Engineer: The target is an esterase from Lactobacillaceae, possibly a single domain of it, and the site is a patch of strands, helices and loops toward its C-terminal end. The binder is a 65-residue miniprotein.

Target sequence: MKKIFLIDGYGGSPTVNWLDWIGRQLENEFQIKKICINKPDVAEVEKFDNALVNQIDEIESSYFICHSLGCVTLIRYLIKIKKVPKGIIFVSPFDQHVHGFDMFDEFFVHAPLELLNLDSNKSIIISSMNDPIIPFKYSQEVAEKLKIPFILCPTGAHFRASDGMVKFPAILTYIQSNWKN

Starting binder: MKVKKDGDKLYINLGEEFEDVDEETDAEMFEAQLEALKSGDVDRLVITSDDSDEEIEAPMVNPKR

Predicted structure:
Amino acid sequence: MKKIFLIDGYGGSPTVNWLDWIGRQLENEFQIKKICINKPDVAEVEKFDNALVNQIDEIESSYFICHSLGCVTLIRYLIKIKKVPKGIIFVSPFDQHVHGFDMFDEFFVHAPLELLNLDSNKSIIISSMNDPIIPFKYSQEVAEKLKIPFILCPTGAHFRASDGMVKFPAILTYIQSNWKN
Amino acid sequence: MKVKKDGDKLYINLGEEFEDVDEETDAEMFEAQLEALKSGDVDRLVITSDDSDEEIEAPMVNPKR
């Protein structure tokens, strides 16, 4: 079975939101790997980078689903190791300063998105029109730089469990159509 | 919500305001975008509303094609 790695971001965990739900829906078809980041509400670049280094393997045969700061962390990792996975779903990614979150600024230093050559048939970016943290235009700019499709949801806010996002059927539909090939 | 395919673009007009989109429109908008990805005919997404002159334009298909 091919692997799907689940990577949440700042203050989050793939065990308590729609990432957990996706994993449960797909565990009979894929090997689900939930990335553990100790104290994810402390945004330290080296800690986030090391979590990925210690827990990811078989990159070129694997799929990734990442959220917010987890997206930036994954990009940093892939650029460093110079390998490209089979596909990635990015939810609310960003590559620029976020108002009120100066601690994120070090994450996108030396992370030139343009170096990633992703399969646009197996990778997408998803954002919401009402995200109070990451303006959807930031995620749109990431999609343009990566040259992959952009999907805009009217609602969902920052896609946290506290925003009501404990399931995400549309992502499941995308995976079933595009990743099982 | 009105959806129109024109050339290589998928147009979605939300009508009144972005921020007041209901759950039914949310699902329709997502489904329209997924269908456009499956078709392969559409390269760009263009989202508009009646309340704004701004357009949201983003990639739908690999622009390197």
């Amino acid at each position: 079975m091919k692997k799907i790695f689940l990577i949440d971001g700042y203050g989050g965990s793939p065990t308590v939101n729609w990432l957990d739900w996706i994993g449960r829906q797909l565990e009979n078809e894929f090997q689900i790997k939930k990335i553990c980041i100790n104290k994810p509400d402390v945004a330290e670049v080296e800690k986030f980078d090391n979590a990925l280094v210690n827990q990811i393997d078989e990159i070129e045969s694997s799929y990734f689903i990442c959220h917010s700061l987890g997206c930036v962390t994954l990009i940093r990792y892939l650029i460093k190791i110079k390998k490209v996975p089979k596909g990635i779903i990015f939810v609310s990614p960003f590559d620029q300063h976020v108002h009120g979150f100066d601690m994120f600024d070090e994450f996108f230093v030396h992370a030139p998105l343009e170096l990633l050559n992703l399969d646009s048939n197996k990778s997408i970016i998803i954002s919401s029109m009402n995200d109070p943290i990451i303006p959807f235009k930031y995620s749109q700019e990431v999609a343009e730089k990566l040259k992959i499709p952009f999907i805009l949801c009217p609602t969902g806010a920052h896609f946290r469990a506290s925003d009501g996002m404990v399931k995400f059927p549309a992502i499941l539909t995308y995976i079933q159509s595009n990743w099982k090939n | 919500m009105k959806v129109k395919k024109d050339g290589d673009k998928l147009y979605i007009n939300l009508g009144e305001e972005f921020e007041d989109v209901d759950e039914e429109t949310d699902a329709e908008m997502f489904e329209a975008q997924l269908e456009a990805l499956k078709s392969g005919d559409v390269d760009r997404l263009v989202i508009t509303s009646d309340d704004s002159d701004e357009e949201i334009e983003a990639p739908m298909v690999n622009p390197k094609r």

Analyst: Every structure and binding outcome here is computed rather than measured. Each round is built on and compared with the reference, the best design so far.

Engineer: Round 1 is Asp26Met/Ile56Val/Pro63Ile. In the binder's helix, Asp26 touches target Pro154 and hydrogen-bonds to Thr155. Strand residue Ile56 meets target Phe136, and loop residue Pro63 grazes target Lys147. What happens?

Analyst: The set is predicted to be harmless, and the reference stays. Met26 contacts target Cys153, Val56 shifts to target Met129, and Ile63 reaches target Ser120, Ile148 and Pro149. The added packing may offset the lost hydrogen bond.

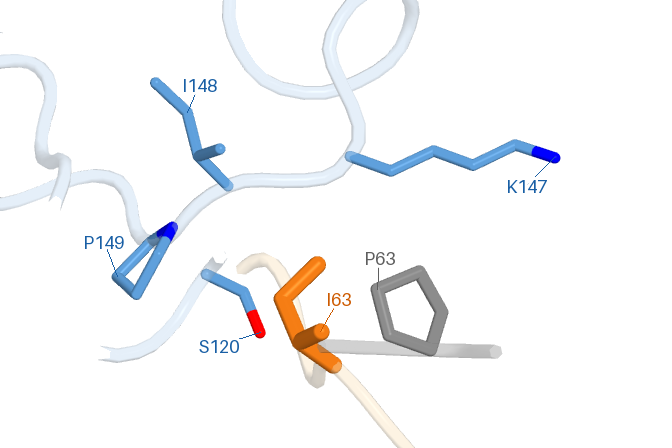
Pro63Ile beside target Ser120, Lys147, Ile148 and Pro149, with the old side chain gray, the new one orange and target residues blue. Here and below, any dashes link polar atoms that lie close in one sampled model; the text goes by what most predictions agree on, which may be fewer bonds.

Engineer: Round 2 is Asp26Leu/Ile56Val, again changing the residues on target Pro154, Thr155 and Phe136.

Analyst: Predicted binding is about the same, so neither is kept. Leu26 lies against target Cys153 and Pro154, while Val56 spans target Met129 and Phe136. Exchanging a hydrogen bond for nonpolar contact looks like an even trade.

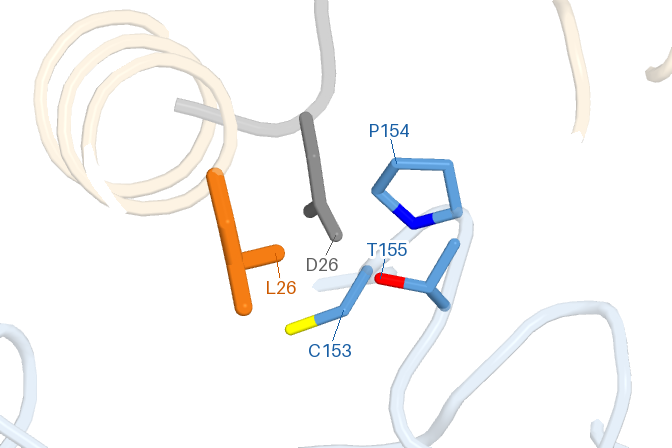
Asp26Leu beside target Cys153, Pro154 and Thr155.

Engineer: Round 3 is Asp26Gln/Leu37Ser. Asp26 bonds to target Thr155, and Leu37, farther along the helix, rests on target Pro149.

Analyst: This design is predicted to bind more tightly and becomes the reference. Both new residues preserve the old contacts, while binder Gln33, Leu34 and Pro63 gain packing against target Leu152, Pro149 and Ile148, respectively. A smaller residue at 37 may let the helix settle closer, but neither replacement can be credited alone.

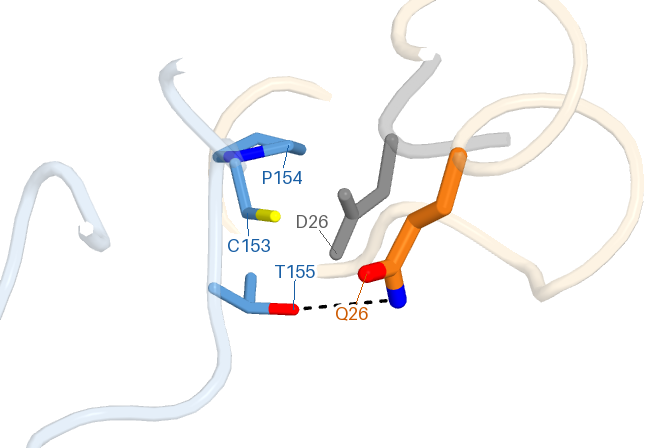
Asp26Gln beside target Cys153, Pro154 and Thr155.

Engineer: Round 4, Glu31Lys, reverses the charge of a helix residue that only brushes target Thr173.

Analyst: It is predicted to be harmless and is not adopted. Lys31 makes no lasting target contact, so its charge probably matters little.

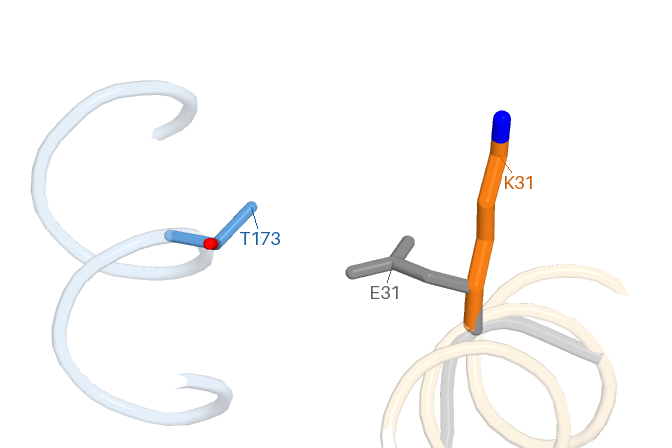
Glu31Lys beside target Thr173.

Engineer: What about round 5, Lys38Tyr? This helix lysine has only glancing contact with target Asn121 and Asn178.

Analyst: It is predicted to boost binding greatly, and Tyr38 joins the reference. The tyrosine lies against target Ser120, Asn121 and Pro149 and hydrogen-bonds to the Ser120 backbone. A ring with a polar tip plausibly anchors the helix to these loops, outweighing a lost backbone hydrogen bond from binder Pro59 to target Gln140.

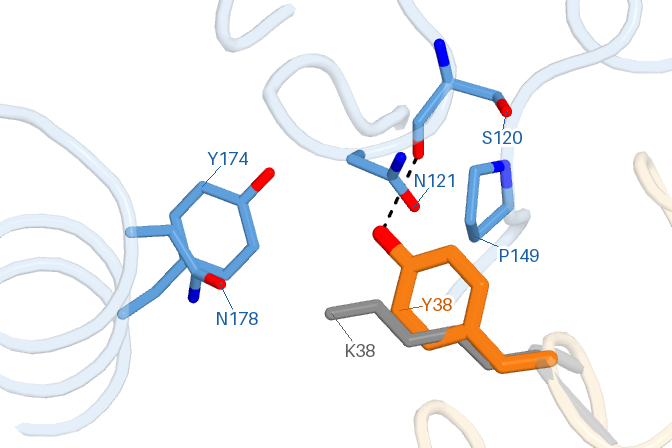
Lys38Tyr among target Ser120, Asn121, Pro149, Tyr174 and Asn178.

Engineer: Round 6 is Gln26Arg. The glutamine touches target Pro154 and hydrogen-bonds to Thr155.

Analyst: The variant is predicted to bind more weakly, so Gln26 stays. Arginine keeps the hydrogen bond but leaves Pro154, and binder Val61 loses target Phe150. Met26 also leaves Pro154 in round 1 without a net cost, so the local contacts don't fully explain this.

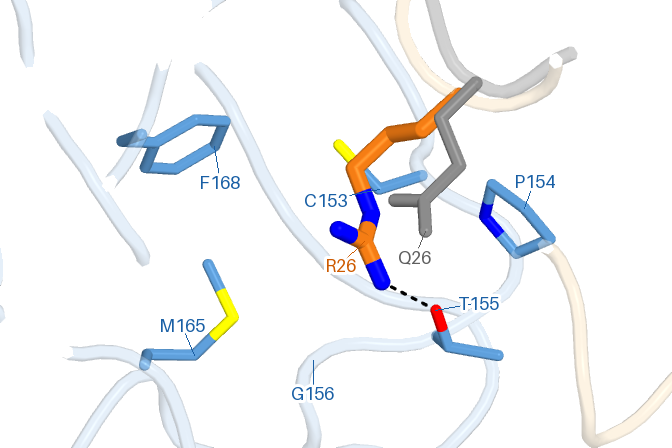
Gln26Arg near target Cys153, Pro154, Thr155 and Phe168.

Engineer: Round 7 is Glu23Met/Pro63Trp. Helix residue Glu23 skims target Pro169, and Pro63 now sits against target Ser120 and Pro149.

Analyst: The pair is predicted to be very harmful and is dropped. Met23 settles on target Pro169 and Trp63 adds target Lys147 and Ile148, yet binder Val61 again loses target Phe150. The bulky indole may displace its own loop, though its effect isn't isolated.

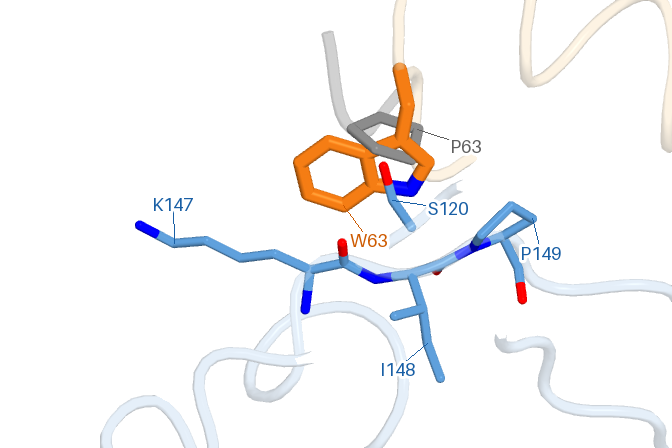
Pro63Trp beside target Ser120, Lys147, Ile148 and Pro149.

Engineer: Round 8 is Glu19Leu/Gln26Arg/Phe30Tyr. Loop residue Glu19 grazes target Thr155, to which Gln26 bonds. Phe30, in the helix, nestles among target Ile124, Ile126, Ile151 and Ala170.

Analyst: By the model, this design is far less likely to bind, and it is set aside. The binder docks differently, with none of the new residues in steady contact. Burying a hydroxyl in that nonpolar patch could be costly, but Gln26Arg is already unfavorable by itself.

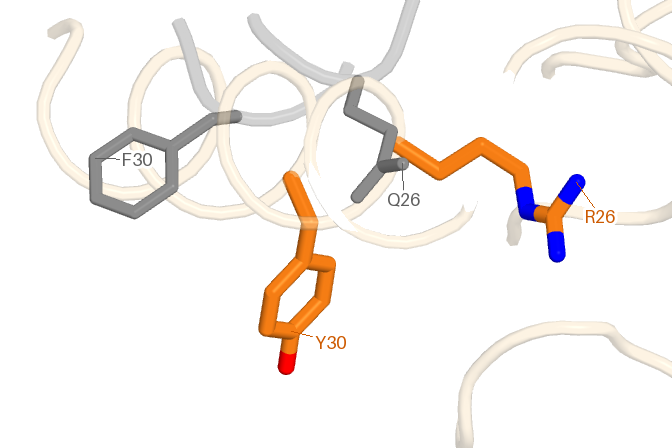
Phe30Tyr and Gln26Arg, with the earlier binder overlaid on this round's pose.

Engineer: Round 9 is Glu31His/Val61Met. Glu31 brushes target Thr173, and loop residue Val61 fits against target Ala143, Glu144, Lys147 and Phe150.

Analyst: These replacements are predicted to diminish binding, so the reference holds. His31 finds no steady partner, and Met61 exchanges target Phe150 for Pro149. Since position 31 tolerates lysine, the likelier cause is a poor fit of the long, unbranched methionine.

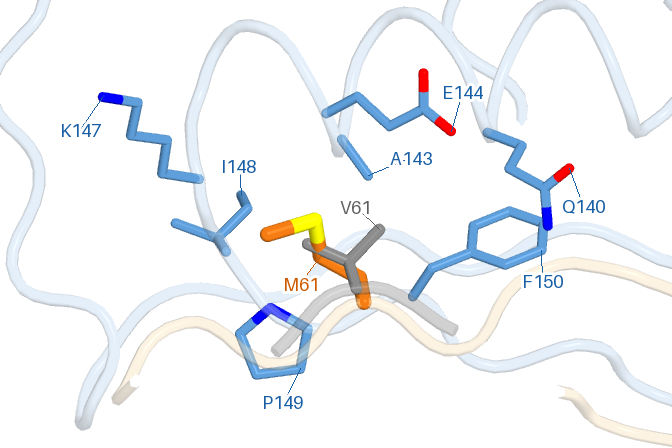
Val61Met among target Ala143, Glu144, Lys147, Pro149 and Phe150.

Engineer: Round 10 is Tyr38Arg/Val61Ile. Tyr38 holds target Ser120, Asn121 and Pro149, and Val61 occupies that same niche by target Phe150.

Analyst: Together they are predicted to destabilize the complex severely, and neither is retained. Arg38 hydrogen-bonds to target Asn178 and the Asn121 backbone but lacks the ring's packing. Ile61 keeps target Ala143, Glu144 and Phe150 while losing Lys147. The new polar bonds may be a poor substitute for tyrosine's fit, although both replacements could contribute.

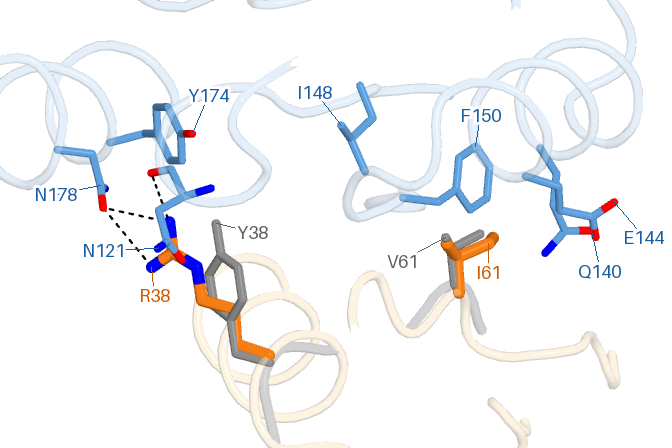
Val61Ile and Tyr38Arg with target Asn121, Glu144, Phe150 and Asn178.

Engineer: Round 11 is Gln33Val/Leu34Tyr/Ile56Met. Gln33 lies over target Ile151 and Leu152, hydrogen-bonding to the latter's backbone. Leu34 contacts target Pro149, Ile151 and Tyr174, and Ile56 meets target Met129 and Phe136.

Analyst: This one is much less likely to bind, by the model, and is discarded. The binder can't be placed reliably, so there are no new contacts to read. Valine's side chain cannot make glutamine's hydrogen bond, and tyrosine may crowd the helix face, but both explanations are conjecture.

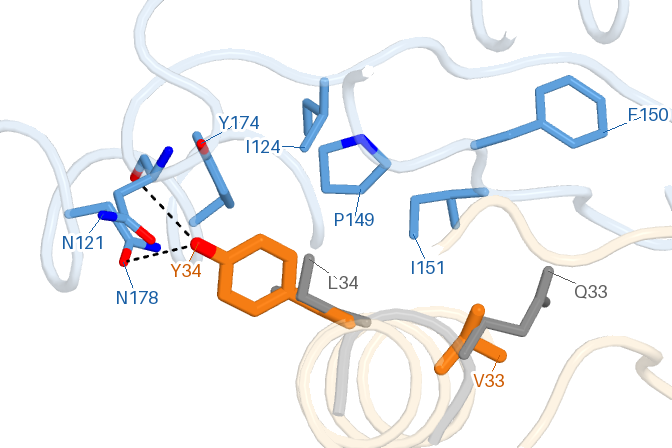
Leu34Tyr and Gln33Val with target Ile124, Pro149, Ile151 and Tyr174.

Engineer: Round 12 is Ala58Val/Pro59Phe/Val61Trp. On the binder's fourth strand, Ala58 scarcely reaches target Phe136 and Pro59 touches target Gln140. Val61 sits between target Ala143, Glu144, Lys147 and Phe150.

Analyst: The combination is predicted to be harmless, leaving the reference unchanged. Val58 contacts target Phe136, Gln140, Phe150 and Leu152. Phe59 meets target Glu144 and bonds through its backbone to Gln140. Trp61 moves toward target Ser120, Ile148 and Pro149 and bonds to the Lys147 backbone. However, binder Phe30 loses target Ile124, and binder Leu34 and Ser37 lose target Pro149, so losses along the helix may cancel the gains.

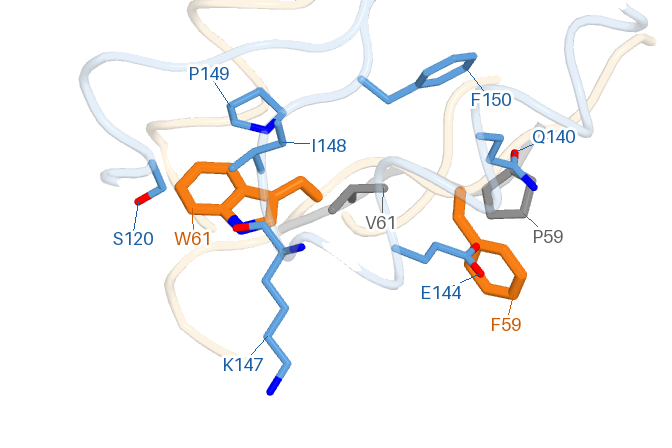
Val61Trp and Pro59Phe with target Ser120, Gln140, Glu144, Lys147 and Pro149.

Engineer: Round 13 is Leu34Tyr alone, changing the leucine on target Pro149, Ile151 and Tyr174.

Analyst: It is predicted to bind far more weakly, so Leu34 remains. Tyr34 trades target Ile151 for Ile124, and binder Val61 comes off target Phe150. The larger ring probably shifts the binder out of its seat, which could also account for much of round 11.

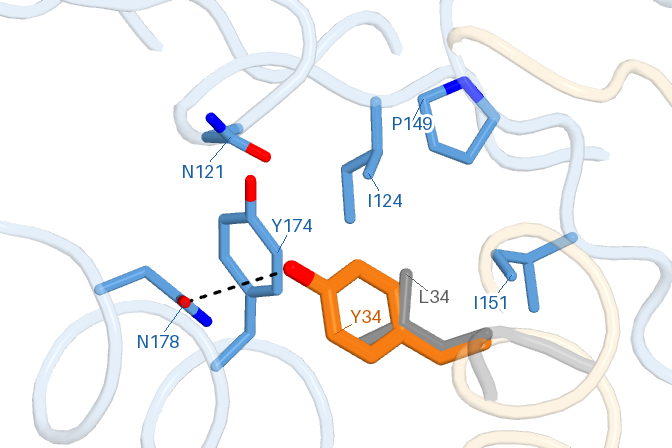
Leu34Tyr among target Ile124, Pro149, Ile151 and Tyr174.

Engineer: Round 14 is Phe18Tyr/Phe30Met/Val61Ile. Loop residue Phe18 touches target Met129, Phe30 covers the target's isoleucine cluster, and Val61 reaches target Phe150.

Analyst: The set is predicted to diminish binding sharply and goes no further. Tyr18 still meets target Met129, Met30 swaps target Ile124 for Tyr174, and Ile61 swaps target Phe150 for Ile148. Binder Gln33 also loses its packing on target Leu152. Flexible methionine may support the helix less well than a flat ring, though that replacement is never tested alone.

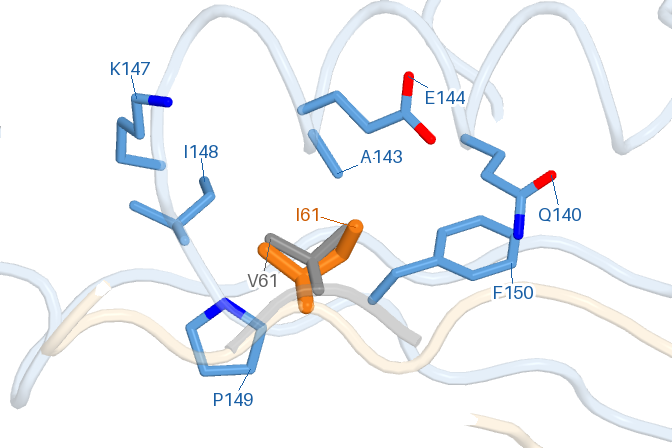
Val61Ile among target Ala143, Glu144, Lys147, Ile148 and Phe150.

Engineer: Round 15 is Met29Val/Pro59Lys/Val61Ile. Helix residue Met29 leans on target Pro154, Pro59 on target Gln140, and Val61 on target Ala143, Glu144, Lys147 and Phe150.

Analyst: These are predicted to stabilize the complex, and all enter the reference. Val29 keeps target Pro154. Lys59 forms a salt bridge with target Glu144 and a backbone hydrogen bond to Gln140. Ile61 adds target Ile148 to valine's contacts. Charge pairing and a fuller niche plausibly help, but Ile61 also appears in unfavorable designs, so the credit belongs to the set.

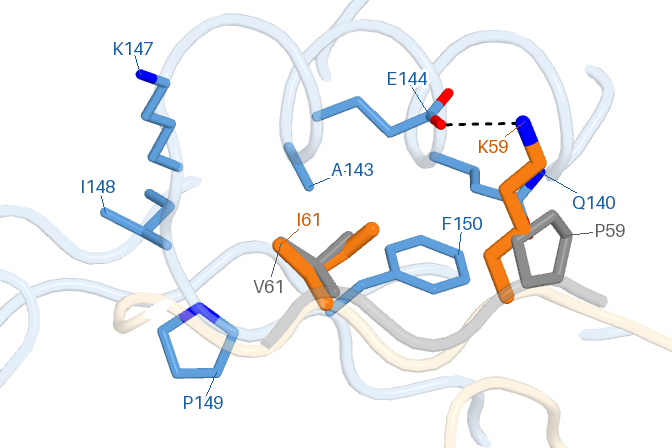
Val61Ile and Pro59Lys with target Gln140, Glu144, Ile148 and Phe150.

Engineer: Round 16 is Tyr38Phe/Pro63Val. Both old residues touch target Ser120 and Pro149, and Tyr38 bonds to the Ser120 backbone.

Analyst: Predicted binding hardly changes, and the reference stands. Phe38 only skims target Asn121 and Asn178, while Val63 keeps target Ser120. Binder Lys64 gains a backbone hydrogen bond to that serine, which may compensate for the missing tyrosine contacts.

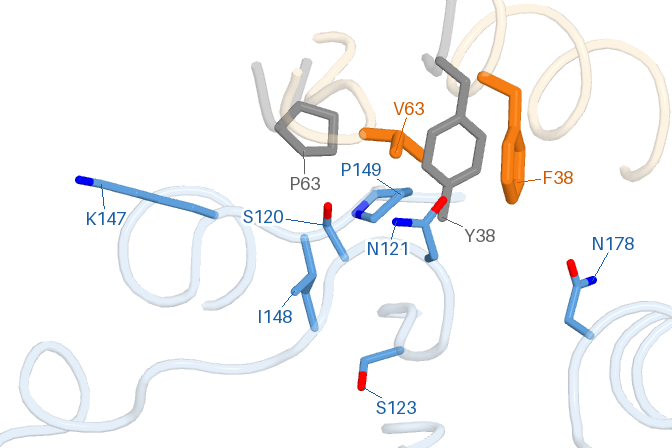
Tyr38Phe and Pro63Val with target Ser120, Asn121, Pro149 and Asn178.

Engineer: Which design is best overall?

Analyst: The one from round 15, which is predicted to bind far more tightly than the start, with a confidently modelled interface. It carries Asp26Gln/Met29Val/Leu37Ser/Lys38Tyr/Pro59Lys/Val61Ile.

Final binder: MKVKKDGDKLYINLGEEFEDVDEETQAEVFEAQLEASYSGDVDRLVITSDDSDEEIEAKMINPKR

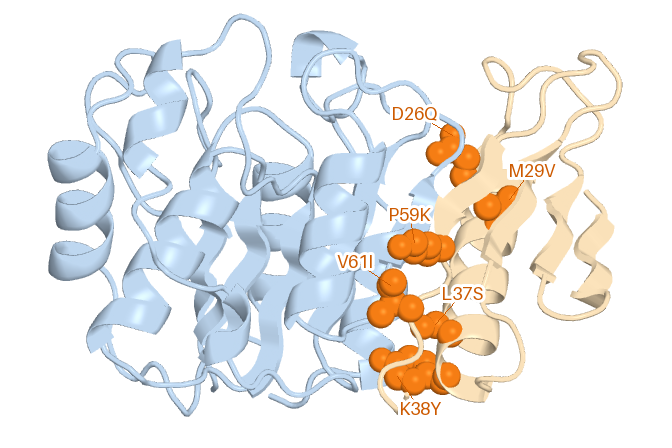
The whole final complex, with the target pale blue, the binder pale orange and side chains that differ from the start as orange spheres.

Engineer: What does this target want from a binder?

Analyst: The predictions favor a helix laid across the nonpolar patch around target Ile124, Ile126, Pro149 and Ile151. Binder Phe30 and Leu34 supply the packing, and Gln33 bonds to the backbone of target Leu152. Tyrosine at binder position 38, against the target's Ser120 loop, gives the clearest single gain, though phenylalanine is tolerated alongside Val63. Binder Gln26 and a small Ser37 are favored as a pair.

Beside the helix, the predictions favor a branched aliphatic residue at binder position 61 that reaches target Phe150, with Lys59 facing target Glu144. Contact with Phe150 slips in several designs predicted to be weaker. The predictions disfavor tyrosine at binder position 34 and arginine at 26 and, less certainly because they come in combinations, tyrosine or methionine at 30, arginine at 38, methionine at 61 and tryptophan at 63. Extra contacts at the rim seem useful only when the central packing stays in place.